Student: The target is the PAZ domain of Drosophila melanogaster Aubergine: TLYNILSDAIRDSDDYQSTFKRAVMGMVILTDYNNKTYRIDDVDFQSTPLCKFKTNDGEISYVDYYKKRYNIIIRDLKQPLVMSRPTDKNIRGGNDQAIMIIPELARATG

The starting minibinder is: GSYKEIVDELFKNLDKSVKNLKYNSKSFRKFKKELKSLKKDLKKGISSSPAFYKAQRKKFKELTKEFKKEEDMMLVGMANDAIDIIVDIEDELQ

Computed backbone of the complex, before any changes:
Amino acid sequence: TLYNILSDAIRDSDDYQSTFKRAVMGMVILTDYNNKTYRIDDVDFQSTPLCKFKTNDGEISYVDYYKKRYNIIIRDLKQPLVMSRPTDKNIRGGNDQAIMIIPELARATG
Amino acid sequence: GSYKEIVDELFKNLDKSVKNLKYNSKSFRKFKKELKSLKKDLKKGISSSPAFYKAQRKKFKELTKEFKKEEDMMLVGMANDAIDIIVDIEDELQ
């Protein structure tokens, strides 16, 4: 998983953020919970799974979102989030949203 | 498999999300109604008409605009997933 790459960077490097970002930028990953692939376009070291976004019922965190939508428990609440920009295919269909992905839930392809 | 089986497989992850959510809102009920309508139409037979798919994408795009105005990013995400499935079907047709 991307989480294994993060863990290796933290263990093996004093500058784990640089090491992790270089390792994952441009990588294509698979998220099993929705059977989708994404390309990693950025790493946001200022965001964690505790970050919140708005809903009609108020704000929820990514932790709560993945539990409610997919019945998935995120274990590391300090991991950074990675970002994927919409593809040409997404934009063609009308989906222009960039998404944040939890490294714990992402498998490297390859 | 039948059209029913193919459609159920295409929507399985989105259907699971809808089933798991305990989200009592008018907007969620509206989304569920439109999703059910789309699946019903597809189960009658996978249309080859570009106009059908364009209309469906427009329908769910209008839902994303409504949900963004309501600041409901969970429903925005789910409506975008429906759009992505529609695009996947279109790509399989050509």
């Amino acid at each position: 998983t991307l989480y294994n790459i993060l863990s290796d960077a933290i263990r093996d490097s004093d500058d784990y953020q640089s090491t992790f970002k270089r390792a994952v930028m441009g990588m294509v990953i698979l998220t099993d919970y929705n059977n989708k692939t994404y390309r990693i376009d950025d790493v946001d070291f200022q965001s964690t799974p505790l970050c919140k976004f708005k809903t009609n019922d108020g704000e929820i965190s990514y932790v709560d979102y993945y539990k409610k939508r997919y019945n998935i428990i995120i274990r590391d609440l300090k991991q950074p989030l990675v970002m994927s920009r919409p593809t040409d295919k997404n934009i063609r269909g009308g989906n222009d949203q960039a998404i944040m992905i939890i490294p714990e839930l992402a498998r490297a392809t390859g | 498999g039948s059209y029913k089986e193919i459609v159920d497989e295409l929507f399985k992850n989105l259907d699971k999300s809808v089933k798991n959510l305990k989200y009592n809102s008018k907007s969620f009920r509206k989304f569920k109604k439109e999703l059910k309508s789309l699946k019903k139409d597809l189960k009658k037979g996978i249309s080859s008409s570009p106009a059908f798919y364009k209309a469906q994408r427009k329908k769910f795009k209008e839902l994303t605009k409504e949900f963004k105005k309501e600041e409901d990013m969970m429903l925005v995400g789910m409506a975008n997933d429906a759009i992505d499935i529609i695009v996947d079907i279109e790509d399989e047709l050509q």

Tutor: All structures and binding effects here are computed predictions, not experimental findings.

Student: The first step is E71G. Binder Glu71, in a loop, forms a salt bridge with target Lys54 and a backbone hydrogen bond with target Thr55. What happens?

Tutor: It greatly underperforms the starting design in silico and is dropped. No reliable binding mode emerges, perhaps because glycine removes the charge pair and loosens the loop.

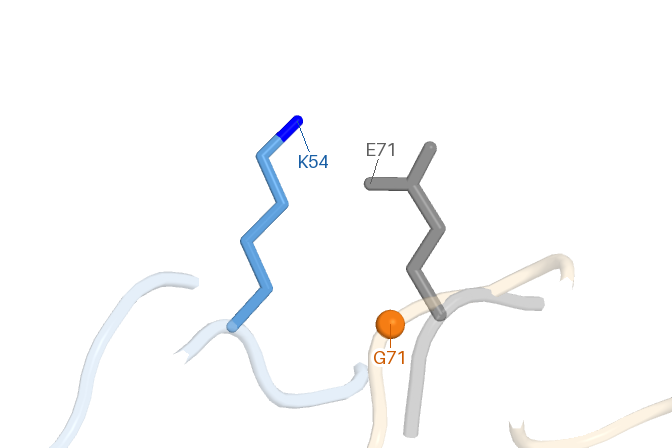
E71G beside target Lys54, with the old side chain gray, the new one orange and target residues blue. The close-ups each come from a single predicted structure, whose polar contacts are dashed; the text counts only contacts that most of the models share.

Student: Next is G1Q+N13V. Binder Gly1 has no lasting contact, while Asn13, in helix 1, hydrogen-bonds to the backbone of target Asn34.

Tutor: The calculation strongly favors the pair, making this the best design so far. Gln1 stays unengaged, while Val13 rests against target Asn34 and Tyr70. That nonpolar packing may help, though neither edit is isolated.

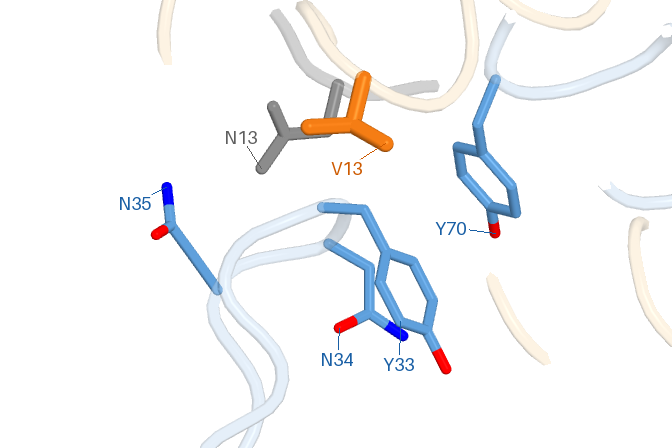
N13V among target Tyr33, Asn34, Asn35 and Tyr70.

Student: And S17D+N80Y? Binder Ser17, in helix 1, hydrogen-bonds to target Arg69, and Asn80, in helix 4, to target Asn95 and Gln97.

Tutor: This is heavily disfavored and discarded, with no dependable placement. Aspartate might seem to suit arginine, but its geometry could be poor, or tyrosine could crowd a polar site.

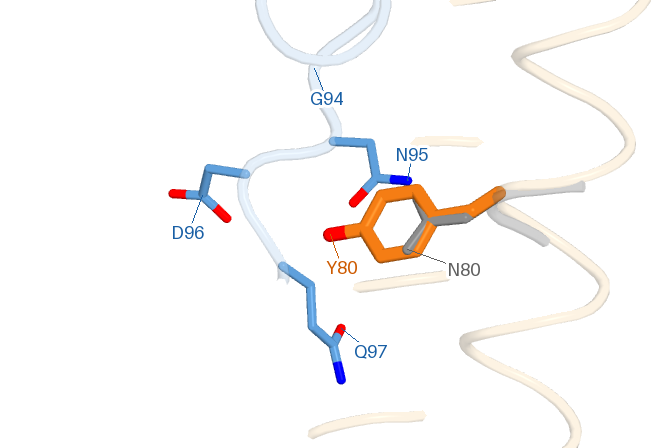
N80Y near target Asn95 and Gln97.

Student: What about S37A+K61R+G77F? In the binder, Ser37 in helix 2 lacks steady contacts, Lys61 in helix 3 lies against target Gly94, and Gly77 in helix 4 grazes target Gln97.

Tutor: It far outperforms the best design so far in silico, and all three edits carry forward. Ala37 remains unengaged, Arg61 still meets Gly94, and Phe77 nestles against target Phe53, Tyr65 and Gln97. Filling that aromatic patch plausibly outweighs a lost hydrogen bond from binder Glu70, although the credit belongs to the whole set.

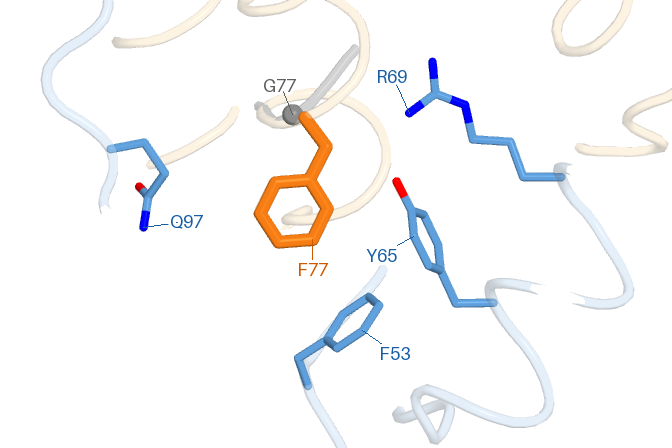
G77F among target Phe53, Tyr65, Arg69 and Gln97.

Student: Then comes V13H+V87W. Binder Val13 touches target Asn34, and Val87, in helix 4, touches target Lys89.

Tutor: The calculation is essentially indifferent, so neither is kept. His13 hydrogen-bonds to the backbone of target Tyr33, and Trp87 to that of target Lys89 while also reaching Arg92. Packing lost elsewhere may cancel these gains.

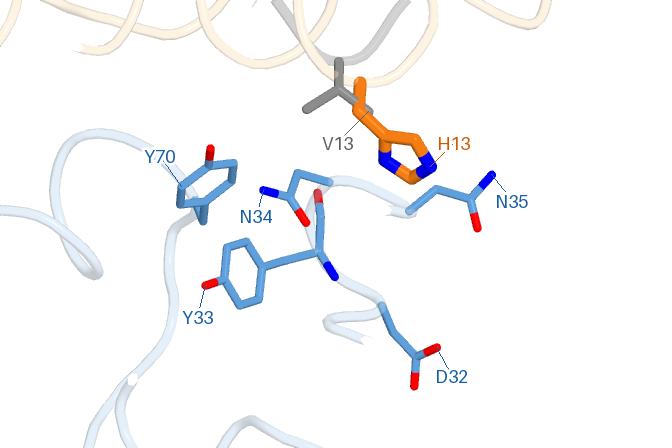
V13H near target Tyr33, Asn34 and Tyr70.

Student: How does R57M fare? Binder Arg57, in helix 3, sits against target Gly93.

Tutor: It is favored and carried forward. Met57 keeps that contact, and binder Glu90 gains a salt bridge with target Arg92. Removing a positive charge near Arg92 probably eases repulsion.

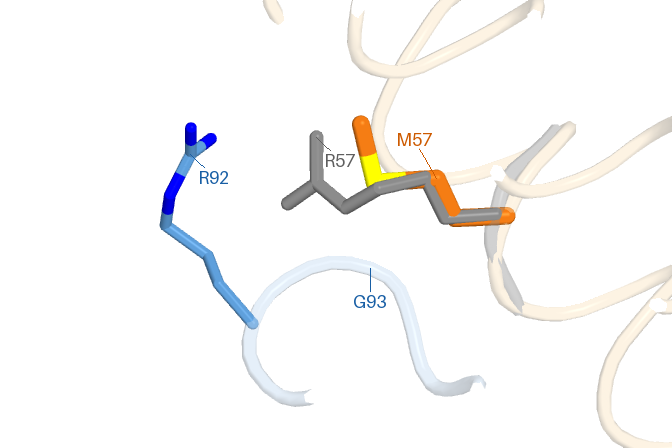
R57M beside target Arg92 and Gly93.

Student: Now E71Q+M74Q+V76T. Binder Glu71 pairs with target Lys54; in helix 4, Met74 leans on target Tyr65 and Val76 brushes target Gln97.

Tutor: These underperform badly in silico and are set aside. The binder's position becomes uncertain. Losing a salt bridge and making nonpolar side chains polar could both contribute.

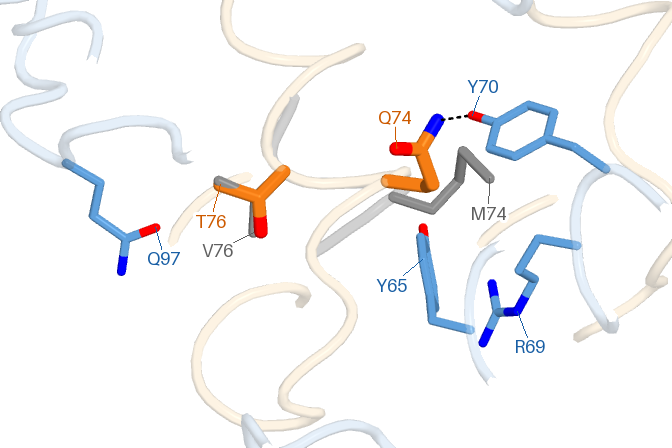
M74Q+V76T near target Tyr65, Arg69, Tyr70 and Gln97, with the old binder overlaid on the new pose.

Student: What of V13R+D81E? Binder Val13 contacts target Asn34 and Tyr70, while Asp81, in helix 4, forms salt bridges with target Lys36 and Arg69.

Tutor: Slightly favored by the calculation, this becomes the best design so far. Arg13 hydrogen-bonds to the backbone of target Asp32 and lies along Tyr33, Asn34 and Asn35. Glu81 retains only the Arg69 bridge, and binder Ser17 gains contact with target Tyr70. Arginine's reach may narrowly compensate for the lost bridge.

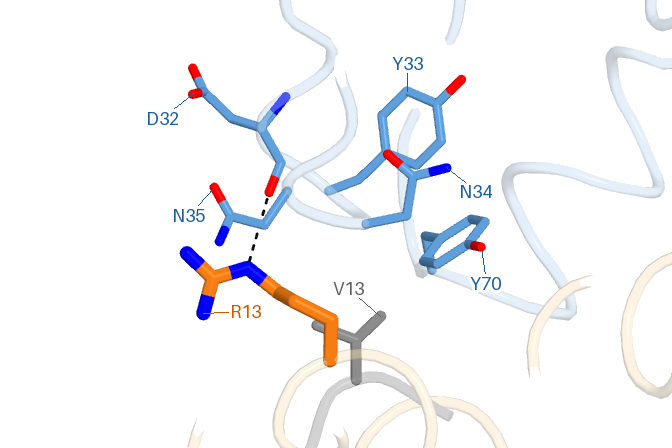
V13R alongside target Asp32, Tyr33, Asn34 and Asn35.

Student: The next step is R13V+G45N+E81D. Binder Arg13 holds the backbone of target Asp32, loop residue Gly45 has no stable partner, and Glu81 pairs with target Arg69.

Tutor: It underperforms slightly in silico and is not kept. Val13 returns to target Asn34 and Tyr70, Asp81 regains target Lys36, and Asn45 stays unengaged. This largely undoes the previous step, suggesting a small preference for Arg13 with Glu81.

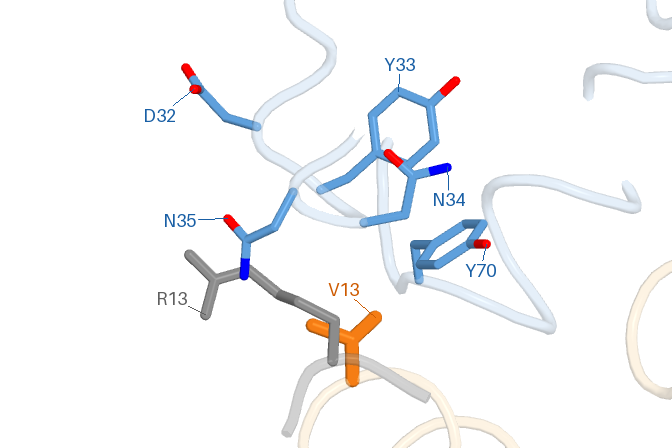
R13V near target Asp32, Asn34 and Tyr70.

Student: And S17K+M57K+F77L? Binder Ser17 hydrogen-bonds to target Arg69, Met57 meets target Gly93, and Phe77 covers target Phe53, Tyr65 and Gln97.

Tutor: The calculation strongly disfavors them, so they are dropped. Without a trustworthy pose, reasons are tentative: the lysines may repel target Arg69 and Arg92, and leucine may underfill the aromatic patch.

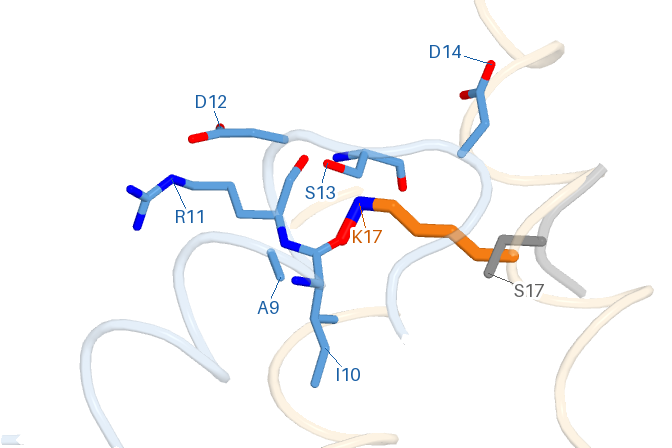
S17K with target residues Ala9 through Asp14, the old binder overlaid on the new pose.

Student: How about S17Q+S25Q+N80Q? Binder Ser17 and Asn80 hydrogen-bond to target Arg69 and Asn95 respectively, and loop residue Ser25 skims target Asn56.

Tutor: This set underperforms by a wide margin in silico and is discarded. No convincing arrangement appears. Glutamine is still polar, but may be too long for these hydrogen bonds.

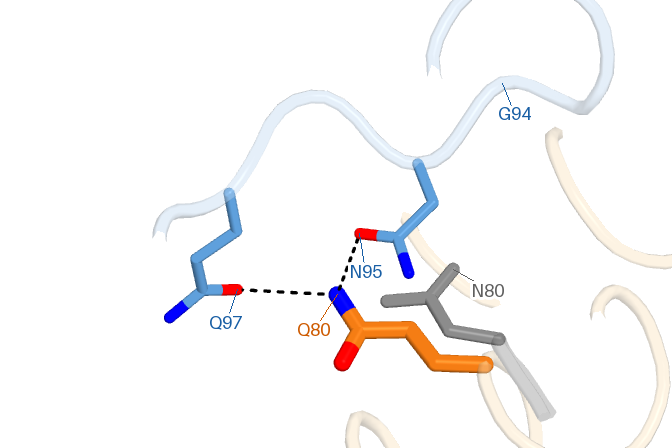
N80Q beside target Gly94, Asn95 and Gln97.

Student: Next, Y23E+M57R. Binder Tyr23, in a loop, hydrogen-bonds to the backbone of target Asn56 and rests on Asp57. The binder's Met57 touches target Gly93.

Tutor: The pair is disfavored and left behind. Glu23 puts negative charge close to target Asp57, a likely repulsion. Binder Arg57 still touches Gly93 but reverses an edit favored on its own, so both may cost something.

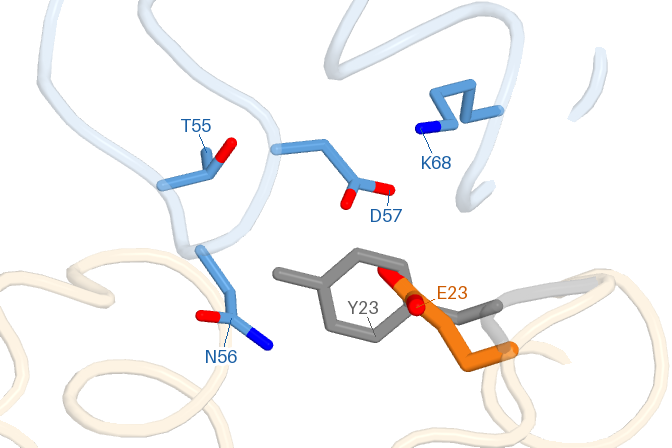
Y23E near target Thr55, Asn56, Asp57 and Lys68.

Student: What happens with R13T+S17D+D72Y? Binder Arg13 spans target Asp32 through Asn35, Ser17 meets target Arg69 and Tyr70, and loop residue Asp72 contacts target Thr55 and the Asn56 backbone.

Tutor: In silico it underperforms severely, and nothing is kept. The contacts cannot be reliably assigned. Every step replacing Ser17 has fared similarly, hinting that serine fits closely, but other edits always accompany it.

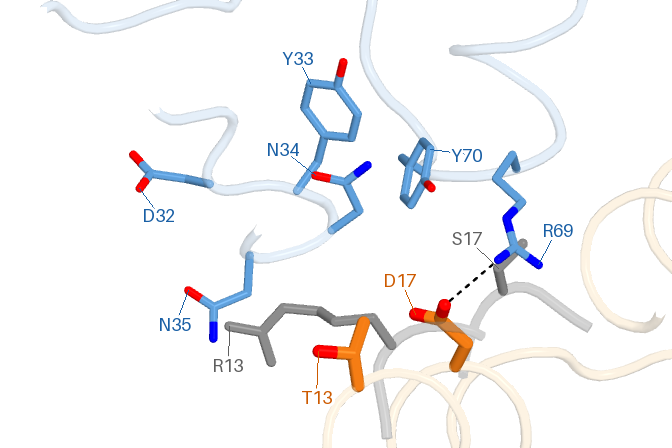
R13T+S17D near target Asp32 through Asn35, Arg69 and Tyr70.

Student: And Y23A+R61L+D91Y? Binder Tyr23 contacts target Asn56 and Asp57, Arg61 meets target Gly94, and Asp91, in helix 4, bridges target Lys89 and Arg92.

Tutor: They are sharply disfavored and dropped, with no well-defined complex predicted. Losing the tyrosine's contacts or the aspartate's salt bridges could be responsible, as could the leucine.

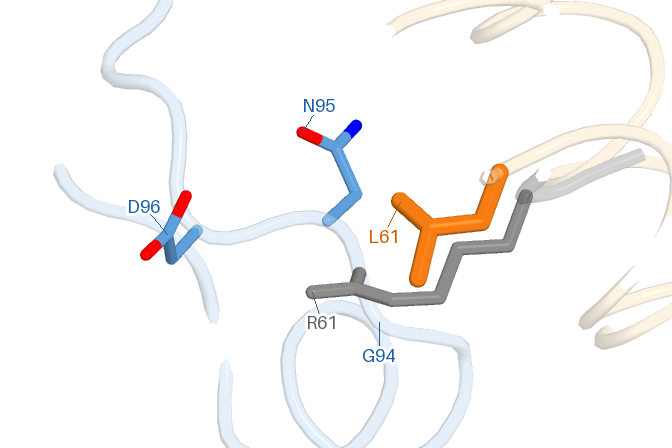
R61L beside target Gly94, Asn95 and Asp96.

Student: What about R13I+E81D? Binder Arg13 hydrogen-bonds to the backbone of target Asp32, and Glu81 pairs with target Arg69.

Tutor: It underperforms the best design so far in silico and is not adopted. Ile13 contacts target Tyr33, Asn34 and Tyr70, and Asp81 bridges target Lys36 and Arg69. Isoleucine's side chain cannot hydrogen-bond, and binder Ser17 loses Tyr70, which together may explain the decline.

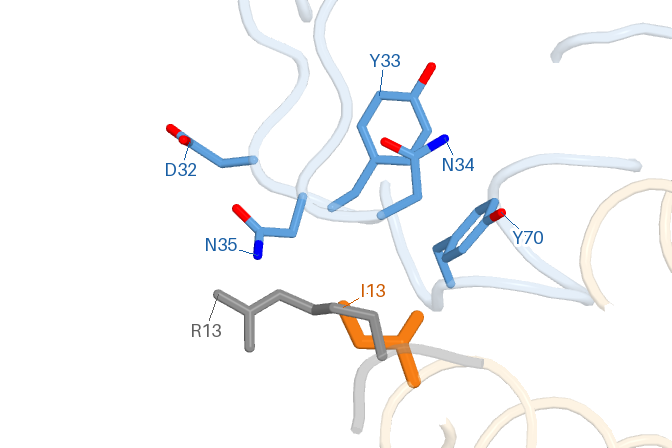
R13I among target Asp32, Tyr33, Asn34 and Tyr70.

Student: Which design is best overall?

Tutor: The one carrying G1Q+N13R+S37A+R57M+K61R+G77F+D81E, which far outperforms the start in silico and has a confidently predicted interface.

Its sequence is: QSYKEIVDELFKRLDKSVKNLKYNSKSFRKFKKELKALKKDLKKGISSSPAFYKAQMKKFRELTKEFKKEEDMMLVFMANEAIDIIVDIEDELQ

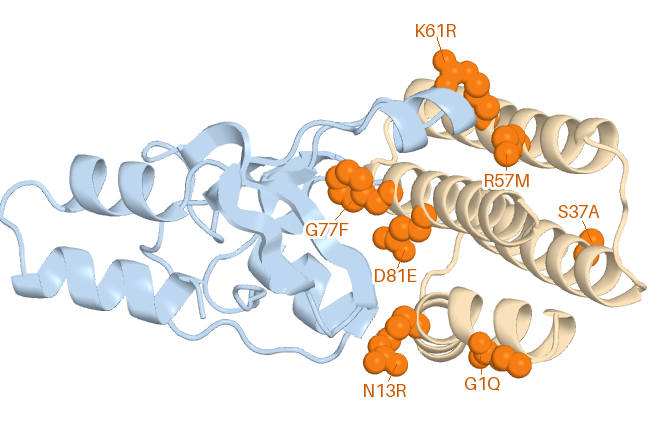
The final complex, with the target pale blue, the binder pale orange and side chains that differ from the start as orange spheres.

Student: So what does this target want from a binder?

Tutor: The predictions favor a helix 4 that starts nonpolar, with Met73, Met74 and Phe77 covering target Phe53 and Tyr65. It then turns acidic, with Glu81, Asp84, Asp88 and Asp91 facing target Arg69, Lys36, Lys89 and Arg92. Several of these positions are never edited, so their roles rest on modelled contacts alone.

Single edits support binder Glu71 over glycine beside target Lys54, and neutral Met57 over arginine near target Arg92. Combined edits suggest, less firmly, keeping the binder's short polar Ser17 and Asn80, its aromatic Tyr23, and a long hydrogen-bond donor at position 13. The calculation tends to disfavor designs that bring like charges together, enlarge those short polar residues or make the nonpolar patch polar, and extra contacts alone do not ensure better predicted binding.